# Reading side-chain changes in a minibinder against a dienelactone hydrolase family protein

The target is a dienelactone hydrolase family protein from Hyphomicrobiales, possibly a single domain of it. Its binding site combines a helix, an exposed strand and nearby loops.

Target sequence: MCRRSSATASGRNWRRPKEYGAAPIRAFHGEADVWNPILPCRDYVDRLKAGGHDATITIYPGAHHAFDDPGSPSYNVKDDAQTSRKCFRREESGRLINADSGRPFSWDDACVEMGPAVQYNSAAAHLSETAVKEFLAHSFDLK

Starting binder, 65 residues: MRNFSEEEKKIVKELAQEFVDAKTDEEYEKVEKKKKKHFPDIPLKQLLIDFLVHVTGLIIQIIFN

Here is the predicted structure of the unmutated complex.
Amino acid sequence: MCRRSSATASGRNWRRPKEYGAAPIRAFHGEADVWNPILPCRDYVDRLKAGGHDATITIYPGAHHAFDDPGSPSYNVKDDAQTSRKCFRREESGRLINADSGRPFSWDDACVEMGPAVQYNSAAAHLSETAVKEFLAHSFDLK
Amino acid sequence: MRNFSEEEKKIVKELAQEFVDAKTDEEYEKVEKKKKKHFPDIPLKQLLIDFLVHVTGLIIQIIFN
Repeated sequence: MCRRSSATASGRNWRRPKEYGAAPIRAFHGEADVWNPILPCRDYVDRLKAGGHDATITIYPGAHHAFDDPGSPSYNVKDDAQTSRKCFRREESGRLINADSGRPFSWDDACVEMGPAVQYNSAAAHLSETAVKEFLAHSFDLK
Repeated sequence: MRNFSEEEKKIVKELAQEFVDAKTDEEYEKVEKKKKKHFPDIPLKQLLIDFLVHVTGLIIQIIFN
């Protein structure tokens, strides 16, 4: 499952049919990410793409979590941070359920681990910046 | 959902062009100063995405891990 904050909006005055208002999604993920493993996010984006959504994921070999943040130049284990990388969860009736317990997911669950890591990757940071600029140029119809 | 005035729309489009064209640290700093002057309470990339959401009605997501 992708860990992400997302922008949301309503298309109240959209002229096209509602079924064609699907959001563009551009995911940029480090292959070596030990905070959010790549496979759940890739699988999620692949399902969206198979369903006809404009969704892509770009994967950067050797890049870690927070690869675009130059403030973390060395491999940095965040001893006091939590990750749900080992938690299997499903959505039921708008709730996130721990698949092992059958109860609502909690950050106190046994599957929650401590000490995920981050590291800047200048190559991945530059490539992803270029990709974001290309997306923005297209979206804003820039010359 | 944020409403953008006609002046704000013009400035956001200018910021988008200036950001896309920026190559040097100095150019990025100029973009950030202009953004802070007109939209001090929102990061540049989020401002640009919010504007695209406003004008298209689409939910747009850019995800970094």

The binder's helices meet the target's helical stretch from Ser128 to Phe140, while a short strand near its C-terminus pairs with the target's backbone from Pro24 to Phe28. All structures and binding effects here are computed by a model, not measured. Each mutant is built on the current lead, the best design so far, and compared with it. Changes always refer to binder residues.

## 1. Thr56 to Glu

Is the Thr56 to Glu mutant predicted to bind more or less avidly than the starting design? About equally avidly.

Position 56, in the third helix, makes no lasting target contact with either side chain, so the new charge probably has little to act on. Elsewhere, binder Ile62 loses touch with target Val132, and binder Phe64 with target Phe67 and Asp68, at no evident cost. The starting design remains the current lead.

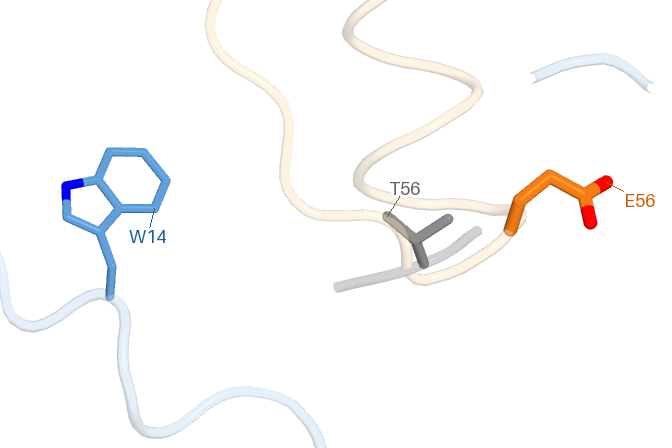
Thr56 to Glu is shown with target Trp14, with the old side chain in gray, the new one in orange and the target in blue. Dashes in these pictures mark polar contacts in a single prediction; the text goes by what most predictions agree on, which may be fewer bonds.

## 2. Lys45 to Tyr

Would you rate Lys45 to Tyr as positive, negative or null for predicted affinity? Positive, most likely.

In the third helix, Lys45 forms a salt bridge with target Glu129. Tyrosine gives that up and rests against target Val132, while binder Phe19 loses contact with Glu129. Exposed salt bridges often contribute little because water competes for the charges, so covering a nonpolar valine may be the better trade. This mutant becomes the current lead.

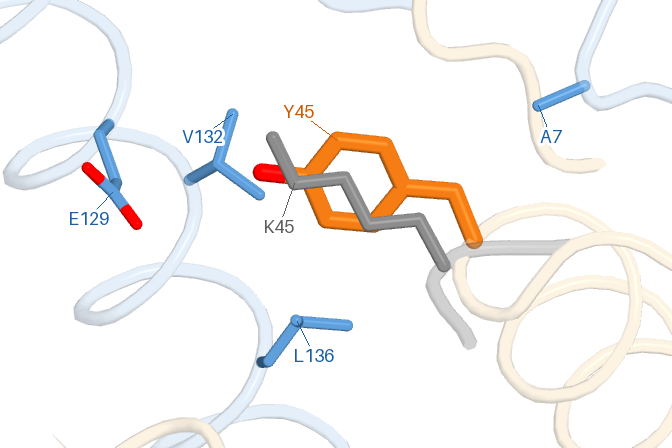
Lys45 to Tyr is shown with target Glu129, Val132 and Leu136.

## 3. Val20 to Ile and Leu52 to His

With Val20 to Ile and Leu52 to His together, is predicted binding stronger or weaker? Much weaker.

Val20, in the first helix, sits against target Lys133 and Leu142, and Leu52, in the third, against target Ser139 and Phe140. The model cannot place the mutant reliably. Isoleucine may crowd its site, or the more polar histidine may suit Phe140 poorly, but their effects cannot be separated. Neither change is kept.

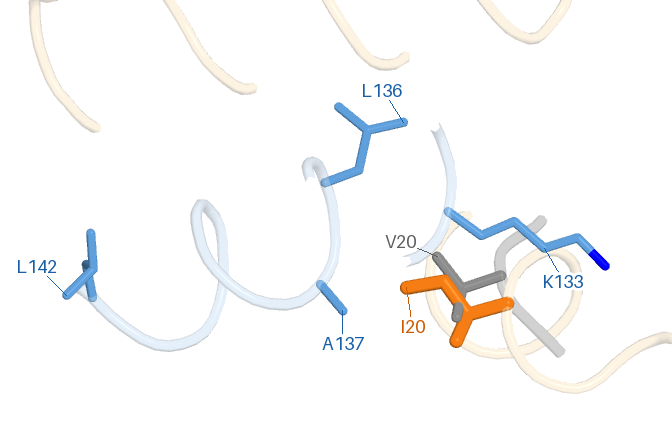
Val20 to Ile is shown with target Lys133, Leu136, Ala137 and Leu142.

## 4. Tyr28 to Phe

In what direction, if any, would Tyr28 to Phe move predicted binding? Sharply downward.

From the second helix, Tyr28 lies against target Glu129 and Lys133 and hydrogen-bonds to them. With phenylalanine, no dependable binding arrangement emerges. Only the hydroxyl has been removed, which suggests that these charged residues need a polar partner as well as a ring. Tyr28 stays.

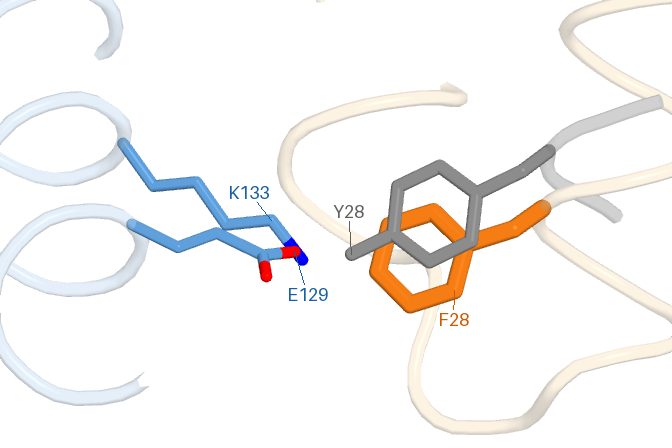
Tyr28 to Phe is shown with target Glu129 and Lys133.

## 5. Leu52 to Ile and Asn65 to Phe

What do Leu52 to Ile and Asn65 to Phe do to binding? They are predicted to weaken it greatly.

Isoleucine keeps leucine's contacts with target Ser139 and Phe140. At the binder's C-terminus, Asn65 hydrogen-bonds to target His29 and Asn36 and to the backbone of Arg3 and Arg4. Phenylalanine keeps the backbone pairing with target Phe28 and Ala66, but replaces those other bonds with packing against target Cys2, His29, Asn36 and Cys41.

A large ring may fit this rather polar spot badly, though a branched isoleucine could also strain the third helix. Both changes are dropped.

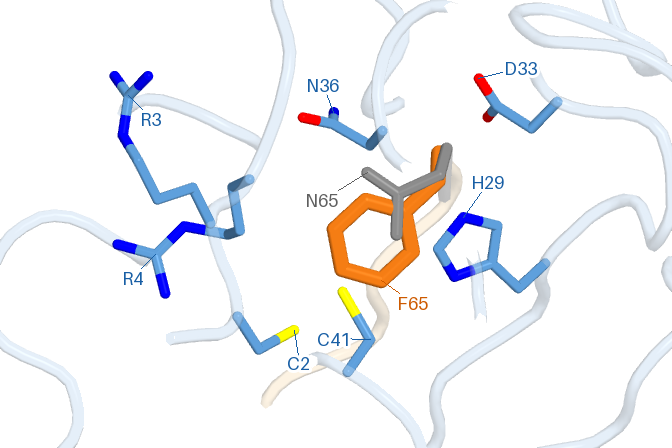
Asn65 to Phe is shown with target Cys2, Arg3, Arg4, His29, Asn36 and Cys41.

## 6. Phe51 to Lys

Does the Phe51 to Lys mutant bind more or less avidly than the current lead? Less avidly, the model predicts.

Phe51, in the third helix, meets target Phe140, whereas lysine finds no stable partner. The binder shifts: its Lys13 and Gln17 gain contacts with target Leu142 and Lys143, respectively, while its Tyr45 leaves target Val132 and its Leu48 leaves target Leu136. The aromatic contact probably helps seat this helix, and Phe51 is retained.

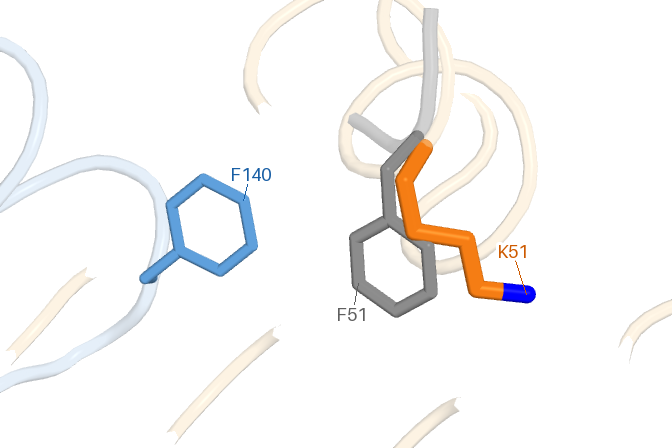
Phe51 to Lys is shown with target Phe140.

## 7. Ile59 to Val

Is Ile59 to Val positive, negative or null for predicted affinity? Null, most likely.

In the loop before the binder's strand, either side chain only grazes target Ala23 and Pro24, so trimming a carbon presumably costs little. Binder Leu58 gains a contact with target Ala22, to no clear benefit. The current lead is unchanged.

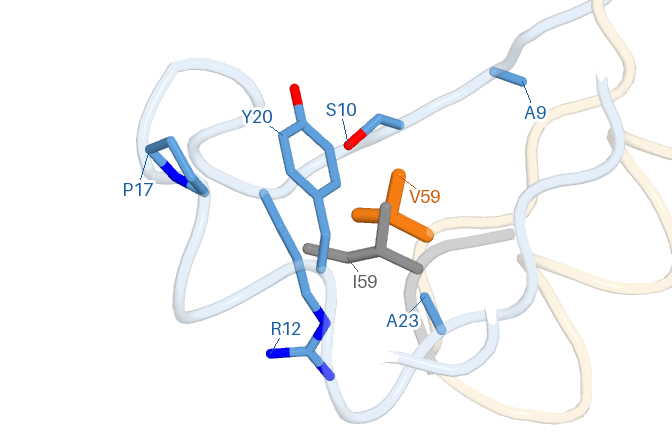
Ile59 to Val is shown with target Ala9, Ser10, Arg12, Pro17, Tyr20 and Ala23.

## 8. Gln61 to Trp

Does Gln61 to Trp make predicted binding stronger or weaker? Neither; it is about equal.

Gln61, in the binder's strand, touches target Thr8 and Ile25 and pairs through its backbone with target Pro24 and Arg26. Tryptophan preserves the pairing and the Ile25 contact, and trades Thr8 for target Gly11 through Trp14 and Tyr20. Binder Asn65 loses its backbone bond to target Ala66. The broader contact brings no net gain, so Gln61 stays.

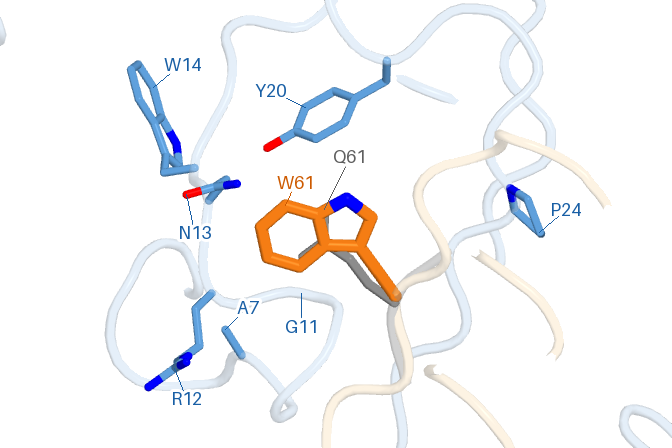
Gln61 to Trp is shown with target Gly11, Arg12, Asn13, Trp14, Tyr20 and Pro24.

## 9. Val20 to Gln and Ile63 to Lys

Which way, if any, would Val20 to Gln and Ile63 to Lys move predicted binding? Far downward.

Val20 nestles against target Lys133 and Leu142. Ile63, in the strand, touches target Arg3 and Ala27 and makes backbone bonds with target Arg26 and Phe28. The mutant has no convincing modelled position on the target. Both changes replace nonpolar packing residues with polar ones, and lysine might be repelled by nearby arginines. Either could be responsible, and neither is carried forward.

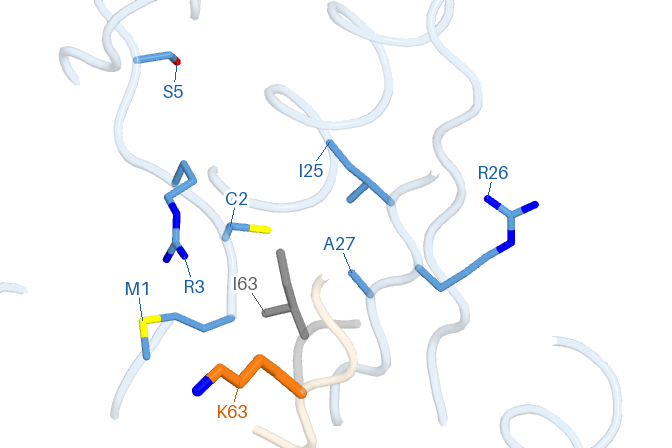
Ile63 to Lys is shown with target Cys2, Arg3, Ile25, Arg26 and Ala27.

## 10. Ala16 to Leu

What does Ala16 to Leu do to binding? It weakens predicted binding severely.

Ala16, in the first helix, lies directly against target Phe140. With leucine, the model cannot settle on a complex. The likely explanation is lack of room: even a nonpolar side chain can push surfaces apart where a methyl group already fills the space. Ala16 stays.

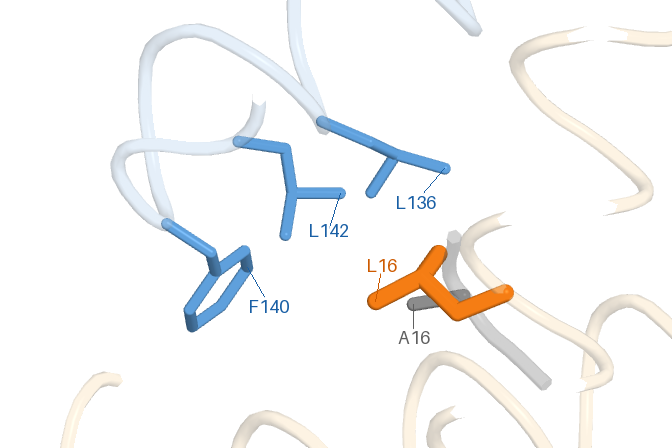
Ala16 to Leu is shown with target Leu136, Phe140 and Leu142.

## 11. Phe19 to Leu

Should the Phe19 to Leu mutant bind more or less avidly than the current lead? Less avidly, by prediction.

Phe19, in the first helix, covers target Lys133 and Leu136, and its backbone hydrogen-bonds to Lys133. Leucine only brushes these residues, and that bond disappears. Binder Tyr45 gains contact with Leu136, but binder Leu48 loses it, and binder Tyr28 no longer packs against target Glu129. The smaller side chain seems to underfill the space, and Phe19 is kept.

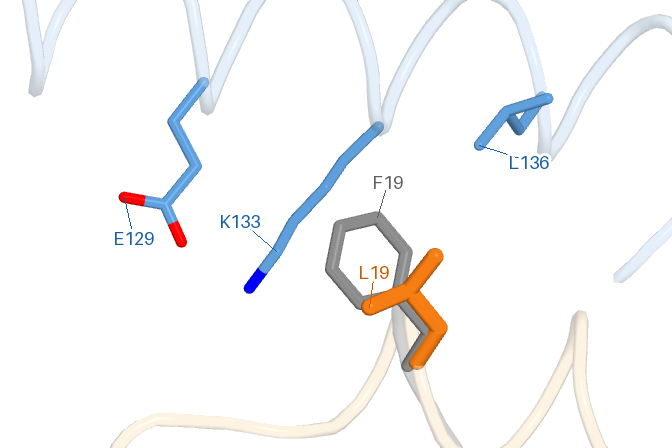
Phe19 to Leu is shown with target Glu129, Lys133 and Leu136.

## 12. Tyr45 to Phe and Asn65 to Gly

How would you rate Tyr45 to Phe with Asn65 to Gly for predicted affinity: positive, negative or null? Positive, most likely.

Phe45 still rests on target Val132, although binder Tyr28 loses its packing against target Glu129. Gly65 gives up asparagine's contacts with target Arg3, Arg4, His29, Asn36 and Ala66. It keeps the backbone bond to target Phe28 and gains one to target His65.

Removing the side chain may let the terminus settle more comfortably, but this mutant alone cannot show which change helps. It becomes the current lead, with both changes.

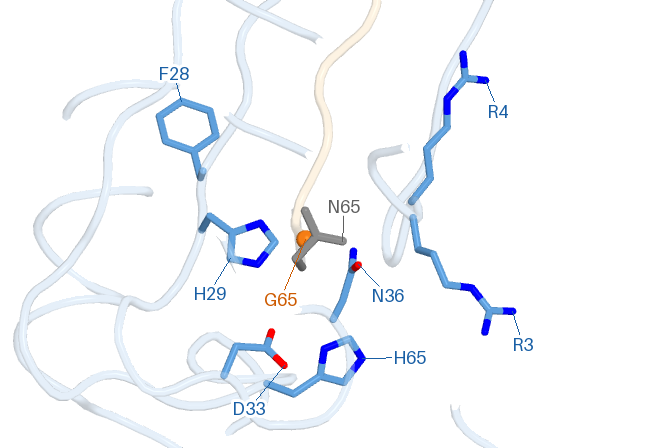
Asn65 to Gly is shown with target Arg3, Arg4, Phe28, His29, Asn36 and His65.

## 13. Lys13 to Met

Is predicted binding stronger or weaker after Lys13 to Met? Weaker.

Lys13, in the first helix, makes only glancing contact with target Phe140 and Leu142. Methionine settles against Phe140, which looks chemically favorable, so the contacts do not explain the loss. Lys13 stays.

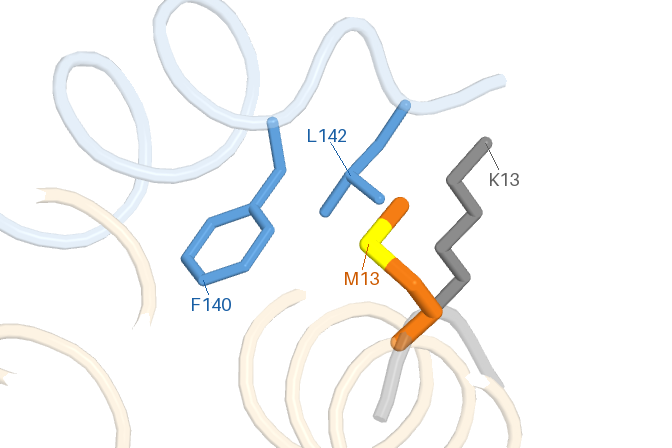
Lys13 to Met is shown with target Phe140 and Leu142.

## 14. Phe45 to Tyr

In what direction, if any, would Phe45 to Tyr move predicted binding? Upward.

Either ring contacts target Val132. With tyrosine, binder Phe19 and Tyr28 both pack against target Glu129, and binder Leu58 reaches target Ala23. The hydroxyl shows no hydrogen bond to the target, so it may help by subtly adjusting the fit.

This mutant becomes the current lead. It differs from mutant 2 only by Gly65, which points to glycine as the source of the gain in mutant 12.

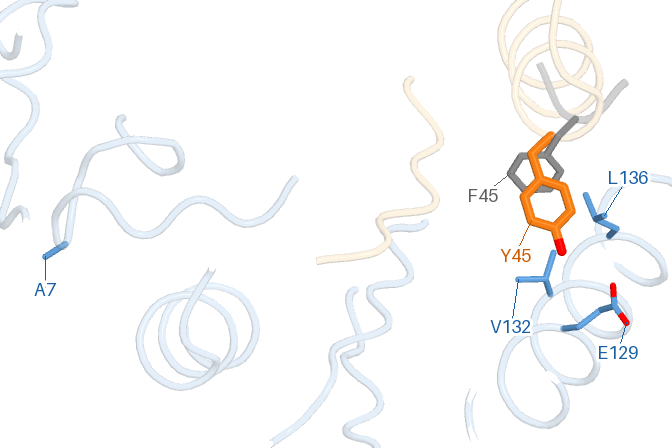
Phe45 to Tyr is shown with target Glu129, Val132 and Leu136.

## 15. Gln61 to Tyr

What does Gln61 to Tyr do to binding? It is expected to weaken it greatly.

Tyrosine keeps glutamine's backbone pairing with target Pro24 and Arg26 and its contact with target Ile25, and adds target Tyr20 and Ala23. Meanwhile, binder Leu58 loses Ala23, and binder Ile63 loses target Cys2.

The ring may displace Leu58, but the contacts hardly account for so large a drop. Bulk alone is an unlikely cause, since tryptophan is tolerated here, albeit with Asn65 in place. Gln61 stays.

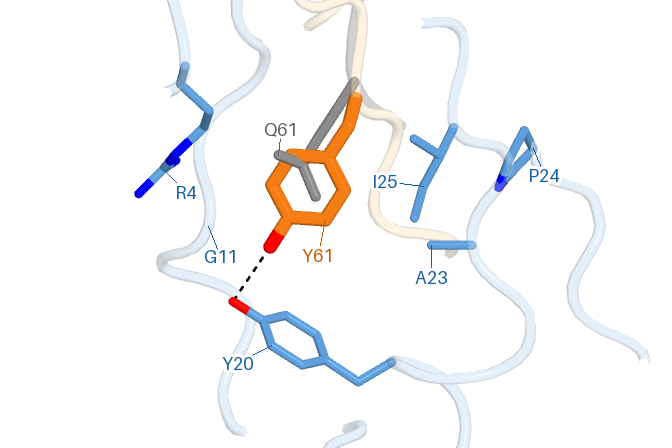
Gln61 to Tyr is shown with target Tyr20, Ala23, Pro24 and Ile25.

## 16. Gly65 to Gln

Is the Gly65 to Gln mutant predicted to bind more or less avidly than the current lead? Far less avidly.

Glutamine keeps the backbone bond to target Phe28, adds one to target Ala66, hydrogen-bonds to target Asn36 and touches target Cys2, Arg3 and His29. It loses glycine's bond to target His65. Since glycine also outperforms asparagine, a side chain here may cost more in crowding or strain than its contacts repay. Gly65 stays.

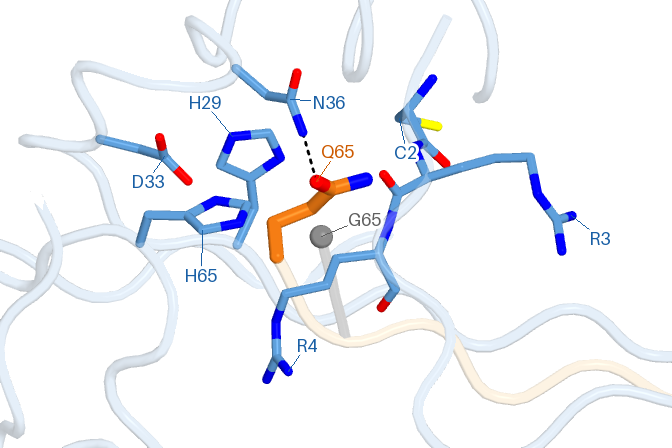
Gly65 to Gln is shown with target Cys2, Arg3, His29, Asn36 and His65.

## The best design

Mutant 14 is the best overall. It differs from the start by Lys45 to Tyr and Asn65 to Gly, has a confidently modelled interface and is predicted to bind far better.

Final sequence: MRNFSEEEKKIVKELAQEFVDAKTDEEYEKVEKKKKKHFPDIPLYQLLIDFLVHVTGLIIQIIFG

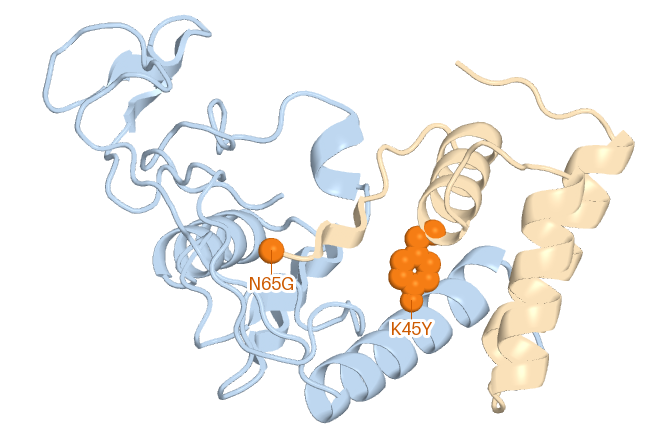
The whole final complex is shown with the target in pale blue, the binder in pale orange and the changed positions, Tyr45 and Gly65, as orange spheres.

## What this target wants from a binder

Along the target's helix, the predictions favor closely fitted nonpolar packing. Target Phe140 is surrounded by binder Val12, Ala16, Leu48, Phe51 and Leu52, with a small residue preferred at 16 and an aromatic one at 51. Binder Phe19 covers target Lys133 and Leu136 better than leucine does. Tyrosine is favored at binder position 28, for hydrogen bonds to target Glu129 and Lys133, and at 45, against target Val132.

Along the target's strand, the modelled interface rests on backbone pairing by binder Gln61, Ile63 and Gly65, with binder Ile62 and Phe64 against target Phe28 and Val132. Glycine is the best residue tried at 65, while positions 56 and 59 tolerate the changes tried.

The predictions argue against leucine at binder position 16, lysine at 51, removing the hydroxyl at 28 or 45, methionine at 13, tyrosine at 61 and a long side chain at 65. Binder Val20, Leu52 and Ile63 are safest left alone, although they are changed only in pairs. Above all, the predictions favor a good fit over extra contacts.